# Designing a minibinder against shikimate kinase

Target, a shikimate kinase from Actinomycetes: MSPVVVLVGPPGAGKTTVALELAERWGVDFRDTDQDIEKAKGVTIQELFVDHGEPHFRELEEKAVAAALSEHDGVLAVGGGAVMSERTRALLADHRVLFLDVGLAAGVQRAGVNGNRPLLLGNIRGRMKILMDQRRPLYEEVATYTILTDALDASAVADRAAQLIKDPA

Starting binder, 77 residues: QSLAELYKVNKDRIKKLKKIIKSIAEYRKDDKFTQKLLKEVSKAIEKVSKSDLKPEEIKEYLRQYAAIIDLMFLSPN

In silico complex, binder last:
Amino acid sequence: MSPVVVLVGPPGAGKTTVALELAERWGVDFRDTDQDIEKAKGVTIQELFVDHGEPHFRELEEKAVAAALSEHDGVLAVGGGAVMSERTRALLADHRVLFLDVGLAAGVQRAGVNGNRPLLLGNIRGRMKILMDQRRPLYEEVATYTILTDALDASAVADRAAQLIKDPA
Amino acid sequence: QSLAELYKVNKDRIKKLKKIIKSIAEYRKDDKFTQKLLKEVSKAIEKVSKSDLKPEEIKEYLRQYAAIIDLMFLSPN
């Protein structure tokens, strides 16, 4: 079995919302590897980072993505950091991958980080942008298609995805 | 409701934020750009925690710092 599409992209790109809408439109199931991990472990990802460390979570993530790619035949969403694994990127090369891209401004707005407060003064915002831009090549490496989501709501993203992926099943 | 309860809630949130930031920083020692972001967020948290801002304003800053950490490191999707 193989997913009809795998959604990748940074947090704030709307992967879950778009994935659910595509799954509904195509009459297929939705699966999310971060939800798989939390369900299997009975704890949140935050708890895994604090109690066991990020490397442990990345091992679980790599295994969860590999399992979902072999088991799932619907729409698959993977976590924003999943592409950091070279093995995961190698597996994704054999799949139809949709990269949902987002710029910093749109991403922070969608995450509820908004305002003219000292929080967003120079250094924090600039450092976030550097990190997001450093990760973009990894998404681009695995992508079959790319949609920039900044000016689009989830419905419009799904419309464009459906136009690009004319024969999902 | 009370100012004392709100100060306690803010204090607990600061502790939680520092704990997750420390965990991320410990396992990303070779990622200098992550270290720089976490350093600036930690400085911002310290500035807010020692400020004379009203407790409700502090609460909002802490929510946004938590949202940044979630967005950059923890958020699924």
């Amino acid at each position: 079995m193989s997913p009809v599409v795998v959604l990748v992209g940074p947090p704030g790109a709307g992967k879950t919302t778009v994935a659910l809408e595509l799954a509904e439109r195509w009459g297929v199931d939705f699966r999310d590897t971060d939800q798989d991990i939390e369900k299997a472990k009975g704890v949140t990802i935050q708890e895994l980072f604090v109690d066991h460390g990020e490397p442990h979570f990345r091992e679980l993530e790599e295994k969860a993505v590999a399992a979902a790619l072999s088991e799932h035949d619907g729409v698959l969403a993977v976590g924003g950091g999943a592409v950091m694994s070279e093995r995961t990127r190698a597996l994704l090369a054999d799949h139809r991958v949709l990269f949902l891209d987002v710029g910093l401004a749109a991403g922070v707005q969608r995450a509820g980080v908004n305002g003219n407060r000292p929080l967003l003064l120079g250094n924090i915002r600039g450092r976030m942008k550097i990190l997001m831009d450093q990760r973009r090549p990894l998404y681009e490496e695995v992508a079959t298609y790319t949609i920039l989501t900044d000016a689009l709501d989830a419905s419009a993203v799904a419309d464009r995805a459906a136009q690009l992926i004319k024969d999902p099943a | 409701q009370s100012l004392a309860e709100l100060y306690k809630v803010n204090k607990d949130r600061i502790k939680k934020l520092k704990k997750i930031i420390k965990s991320i920083a410990e396992y990303r020692k070779d990622d200098k750009f992550t270290q720089k972001l976490l350093k600036e967020v930690s400085k911002a948290i310290e500035k807010v925690s020692k400020s004379d801002l009203k407790p409700e304003e502090i609460k909002e800053y802490l929510r946004q710092y938590a949202a940044i950490i979630d967005l950059m490191f923890l958020s699924p999707n």

The binder's first helix lies against the target's Phe49, Val50 and Glu54. Its second follows the target helix bearing Ile124 to Gln134, and its third reaches toward the target's Pro11 and the loop around Val113. Every structure and outcome here is computed, with binding judged from predicted interfaces rather than measured. All mutations are in the binder.

## Helix 3 near the target's Pro11

Q: Binder Phe73 only grazes the target's Phe49, Arg58 and Arg135. Is Phe73→Gln predicted to help or hurt?

A: It hurts badly. Gln73 meets the target's Pro10, Pro11 and Arg135 and hydrogen-bonds to its Tyr139, but binder Leu74 loses target Gln46 and Phe49. The new bond may not repay that lost packing.

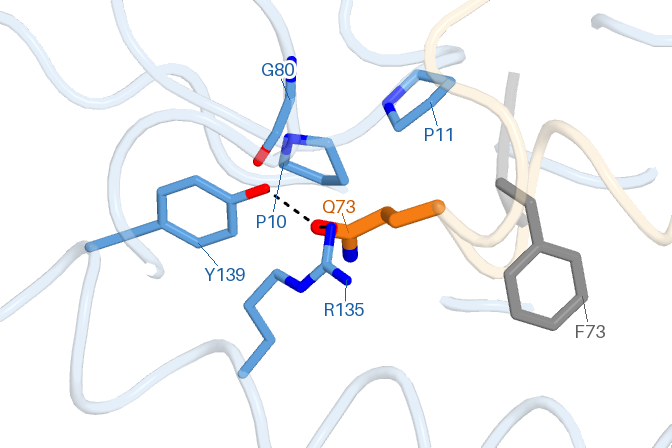
Phe73→Gln near Pro10, Pro11, Arg135 and Tyr139, with the old side chain gray, the new one orange and target residues blue. Only one of the repeated predictions is pictured each time, with dashes for its possible hydrogen bonds; some don't hold up in repeat predictions, and the text doesn't count them.

Q: Binder Tyr61 rests on target residues Arg117 to Leu119, Leu71 on Pro11 and Val108, and Met72 on Met128, Leu131 and Met132. Does Tyr61→Phe/Leu71→Val/Met72→Tyr compromise predicted binding?

A: Yes, severely. Phe61 touches target Arg117 and Leu120, Tyr72 keeps methionine's partners, and Val71 hardly reaches the target. Thinner packing at 71 is a plausible cause, though the mutations are not separated.

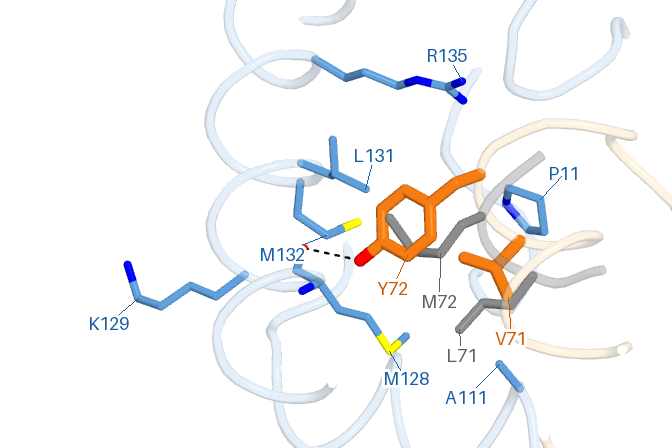
Met72→Tyr and Leu71→Val near the target's Pro11, Ala111, Met128 and Leu131.

## Around the target's Gln134 and Gln46

Q: Binder Phe33 lies against the target's Ile130, Leu131 and Gln134. Is the design a worse predicted binder after Phe33→Asn?

A: No, it is expected to bind better. Asn33 keeps both hydrophobic neighbors and hydrogen-bonds to Gln134, so a small amide seems to suit this partly polar spot. The mutation is carried forward.

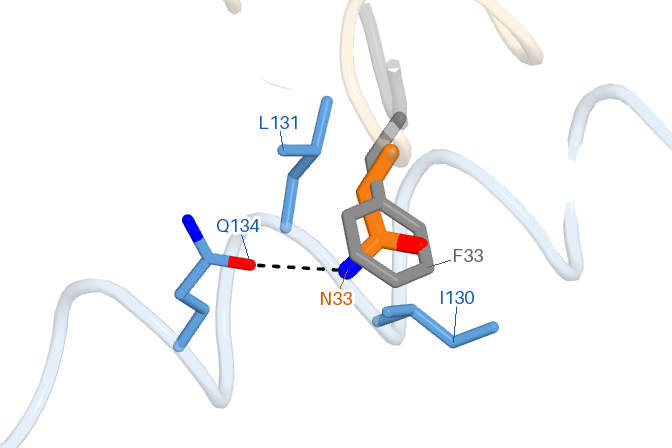
Phe33→Asn beside the target's Ile130, Leu131 and Gln134.

Q: Binder Ala66 has no steady target contact. A basic question, but what does Ala66→Met do to predicted affinity?

A: It leaves it about the same. Met66 reaches target Gln46, but a greasy chain against a polar one probably offers little. Alanine stays.

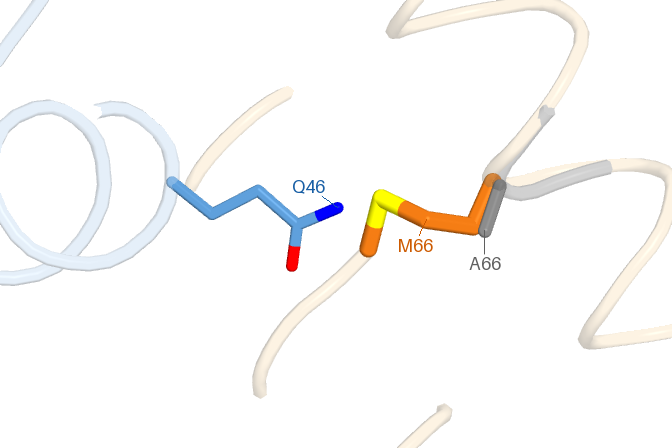
Ala66→Met beside the target's Gln46.

## The target's Glu54 patch and Val108 pocket

Q: Binder Ile20 covers target Phe49 and Val50, Arg28 forms a salt bridge with target Glu54, and Lys47 touches target Leu119. Should Ile20→Asn/Arg28→Ile/Lys47→Gln help or hurt?

A: It is predicted to hurt greatly. Asn20 retains only Val50, Ile28 touches Glu54 but cannot pair with its charge, and Gln47 loses contact. Any of these losses could contribute.

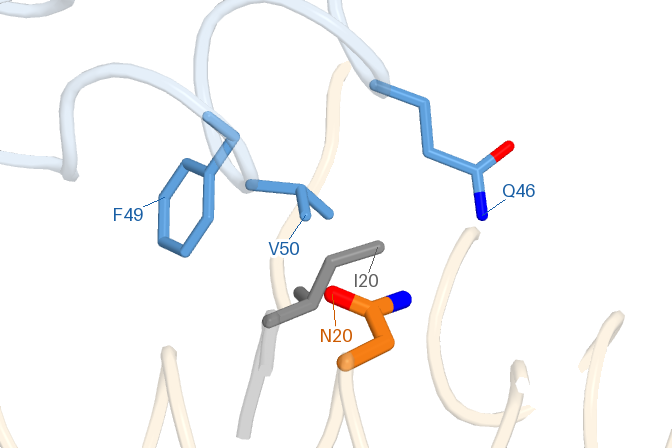
Ile20→Asn near the target's Gln46, Phe49 and Val50.

Q: Binder Ile24 touches target Phe49, Ile68 touches target Val113, Leu120 and Met128, and Leu71 touches target Pro11 and Val108. Does Ile24→Asn/Ile68→Val/Leu71→Phe compromise modelled binding?

A: No, it is an improvement, and all three are carried forward. Asn24 hydrogen-bonds to target Glu54, and Val68 sits against target Ile124 and Met128. Phe71 fills a pocket lined by the target's Pro11, Leu104, Gly107, Val108, Ala111, Val113, Met128 and Met132. A large ring plausibly suits that hydrophobic hollow, but no single mutation can claim the gain.

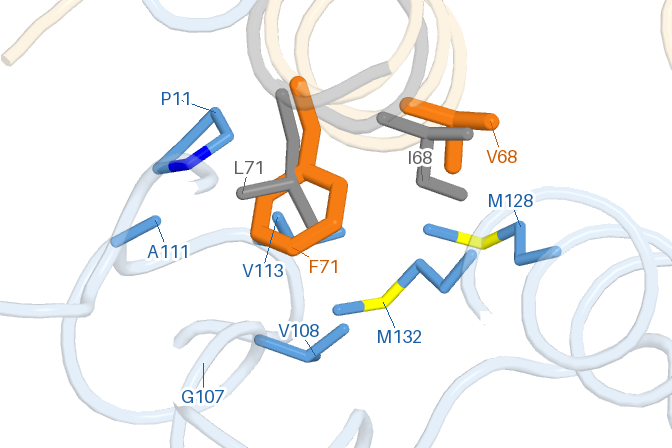
Leu71→Phe and Ile68→Val among the target's Pro11, Val108, Val113, Met128 and Met132.

## Helix 2 and its neighbors

Q: Binder Thr34 and Ala44 brush the target's Leu131 and Ile124 respectively, while Leu74 nestles against its Ile45, Gln46 and Phe49. Is predicted binding worse after Thr34→Ser/Ala44→Gly/Leu74→Met?

A: Yes, far worse. Ser34 still brushes Leu131, Gly44 loses contact, and the binder shifts. Met74 moves to the target's Pro10, Pro11 and Arg135, with backbone hydrogen bonds to its Gly80 and Gly81. Leaving the Phe49 patch may be costly, and glycine may also loosen the helix.

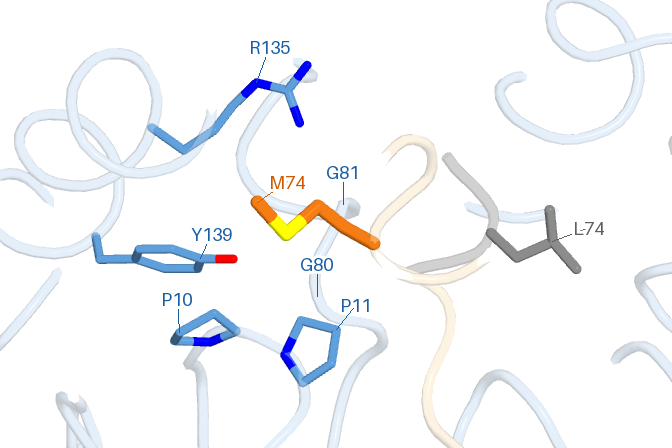
Leu74→Met near the target's Pro11, Gly80, Gly81 and Arg135, with the old binder laid onto the new pose.

Q: Binder Lys18 and Ala66 make no lasting target contact, and Thr34 skims target Leu131. What does Lys18→Arg/Thr34→Ser/Ala66→Met do to computed affinity?

A: Essentially nothing. Arg18 stays clear of the target, Ser34 skims its Leu131 and Arg135, and Met66 again finds its Gln46. These positions appear peripheral, and none of the mutations is kept.

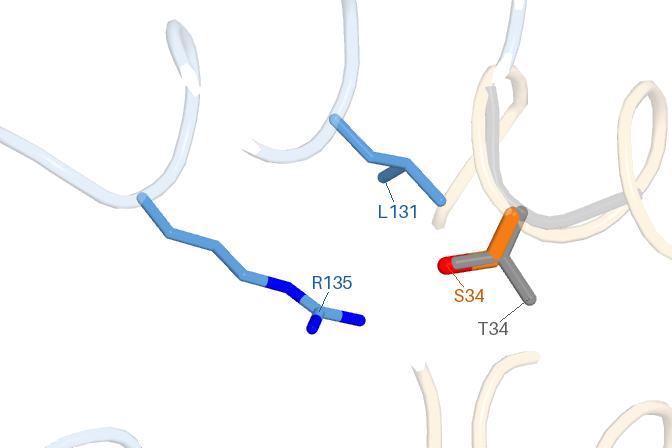
Thr34→Ser near the target's Leu131 and Arg135.

Q: With binder Thr34 just reaching target Leu131, is Thr34→Ser alone predicted to help or hurt?

A: Neither, so threonine stays. Serine makes only glancing contact with target Leu131 and Arg135, suggesting that threonine's methyl group contributes little.

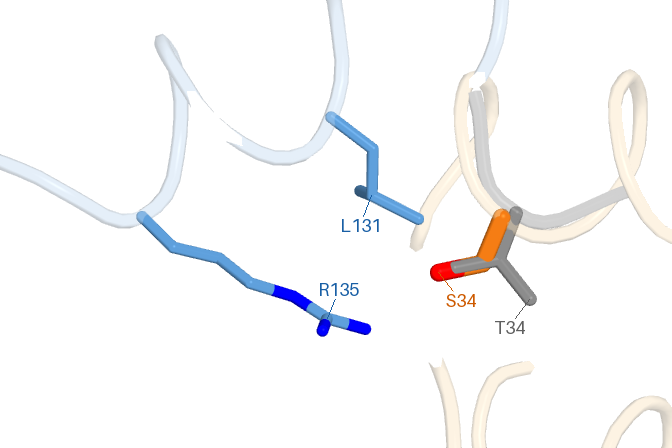
Thr34→Ser on its own, beside the target's Leu131 and Arg135.

## The target surface from Ile45 to Arg58

Q: Binder Tyr27 lies over target Glu54, Pro55 and Arg58, Arg28 pairs with that Glu54, and Glu40 touches target Asn123. Does Tyr27→Arg/Arg28→Thr/Glu40→Tyr compromise predicted binding?

A: Yes, heavily. Tyr40 adds target Arg127, but Arg27 keeps only Pro55 and Thr28 loses contact. Binder Ser23 and Asn24 also lose their hydrogen bonds to Glu54, so the unraveling of this polar cluster is a likely cause.

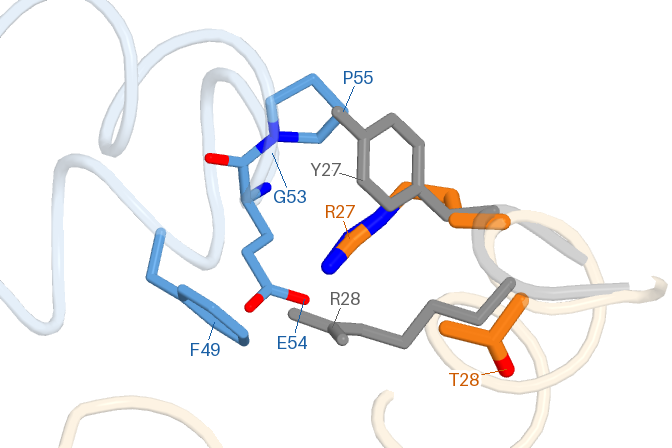
Tyr27→Arg and Arg28→Thr near the target's Phe49, Glu54 and Pro55, with the old binder laid onto the new pose.

Q: Binder Leu74 sits against target Ile45, Gln46 and Phe49. Is the design a worse predicted binder after Leu74→Met alone?

A: Yes, much worse. Met74 again leaves that patch for the target's Pro11, Gly80, Gly81 and Arg135, and binder Ile20 loses target Phe49. This mutation could by itself explain the earlier decline with Thr34→Ser/Ala44→Gly/Leu74→Met. Branched leucine seems to fit the patch better than flexible methionine.

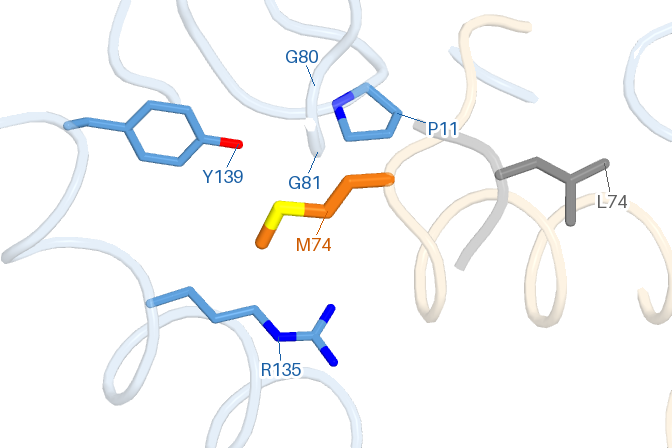
Leu74→Met near the target's Pro11, Gly80, Gly81, Arg135 and Tyr139.

## The target helix from Ile124 to Arg135

Q: Binder Met72 contacts target Met128 and Leu131, and its backbone hydrogen-bonds to target Arg135. What does Met72→Val do to expected affinity?

A: It leaves it about where it was. Val72 keeps all these contacts, so a long side chain seems unnecessary here. The best design so far retains methionine.

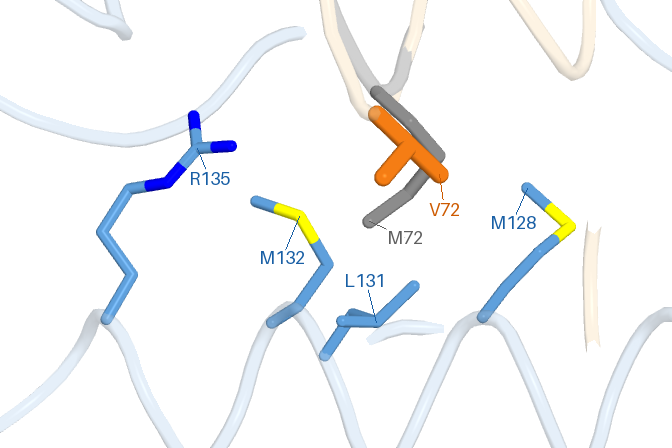
Met72→Val beside the target's Met128, Leu131, Met132 and Arg135.

Q: Binder Tyr65 leans on target Ile124. Is Tyr65→Glu predicted to help or hurt?

A: It hurts greatly. The binder can no longer be placed with confidence, so its contacts cannot be read. A charge may be poorly tolerated where a ring covered hydrophobic surface.

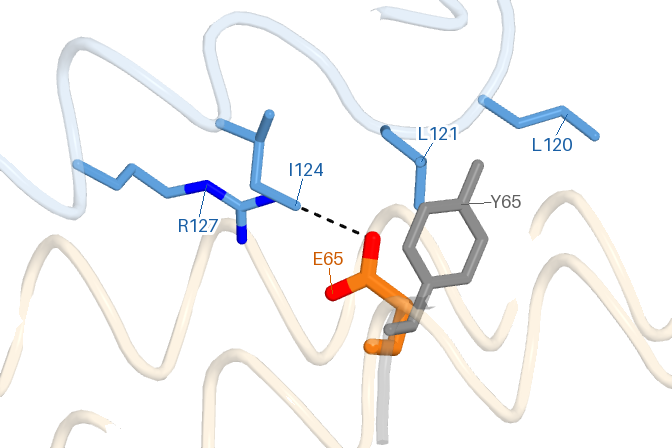
Tyr65→Glu with the target's Leu120, Leu121, Ile124 and Arg127.

## Binder Arg28 and contacts across the site

Q: Binder Tyr27 covers target Glu54, Pro55 and Arg58, Arg28 bridges to Glu54, and Ala67 touches target Val113. Does Tyr27→Phe/Arg28→Lys/Ala67→Phe compromise modelled binding?

A: Yes, by a wide margin. Phe27 touches target Gly53 and Pro55, and Lys28 preserves the salt bridge. Phe67 reaches the target's Pro11, Val108 and Met128, in the pocket that binder Phe71 occupies in the best design so far. Crowding could explain why the pose shifts, though the other mutations may share the blame.

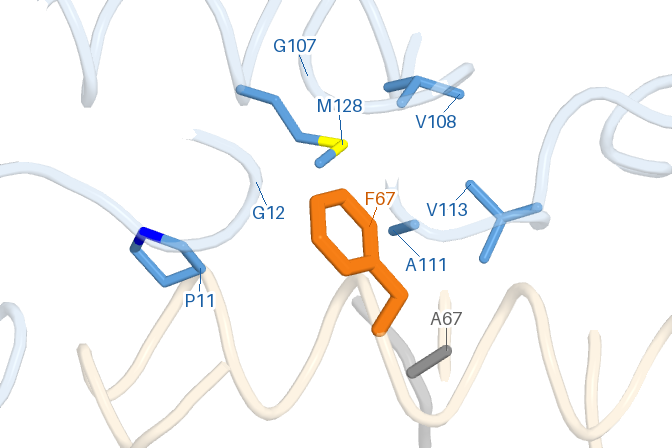
Ala67→Phe among the target's Pro11, Gly107, Val108, Ala111, Val113 and Met128.

Q: Binder Arg28 pairs with target Glu54, Asn33 hydrogen-bonds to target Gln134, and Glu40 touches target Asn123. Is predicted binding worse after Arg28→Ile/Asn33→Gln/Glu40→Ala?

A: Yes, far worse. Ile28 cannot form the salt bridge, and Ala40 scarcely reaches the target. Gln33 touches target Ile130 and Gln134 without the hydrogen bond. The lost polar links probably matter, but their shares are unknown.

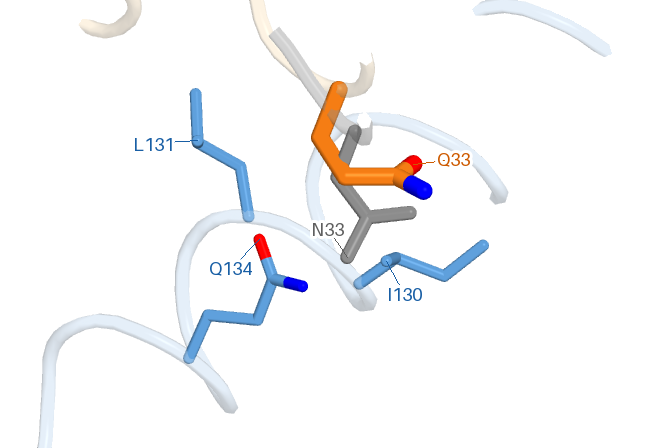
Asn33→Gln beside the target's Ile130, Leu131 and Gln134.

## What this target wants

The best design overall carries Ile24→Asn/Phe33→Asn/Ile68→Val/Leu71→Phe. It has a confidently modelled interface and is predicted to bind far better than the start.

Its sequence: QSLAELYKVNKDRIKKLKKIIKSNAEYRKDDKNTQKLLKEVSKAIEKVSKSDLKPEEIKEYLRQYAAVIDFMFLSPN

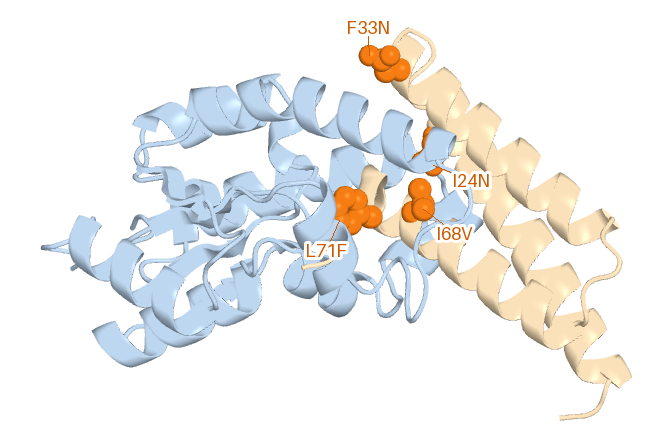
The whole final complex, with the target pale blue, the binder pale orange and side chains that differ from the start as orange spheres.

The predictions favor a hydrophobic third helix, with Phe71 in the target's Val108 pocket, Leu74 against its Ile45 and Phe49, and Tyr65 and Val68 by its Ile124. Binder Phe73 is worth keeping despite its light contact. On the first helix, they favor Ile20 over the target's Phe49 and Val50, with Asn24, Tyr27 and Arg28 around its Glu54. On the second, they favor Asn33 hydrogen-bonding to target Gln134.

Serine at binder position 34, methionine at 66 and valine at 72 make little predicted difference. Avoid glutamate at 65, glutamine at 73 and methionine at 74, each very costly alone in the models. Shrinking position 71, enlarging 67 and replacing Arg28 also look risky, though these were tried only alongside other mutations.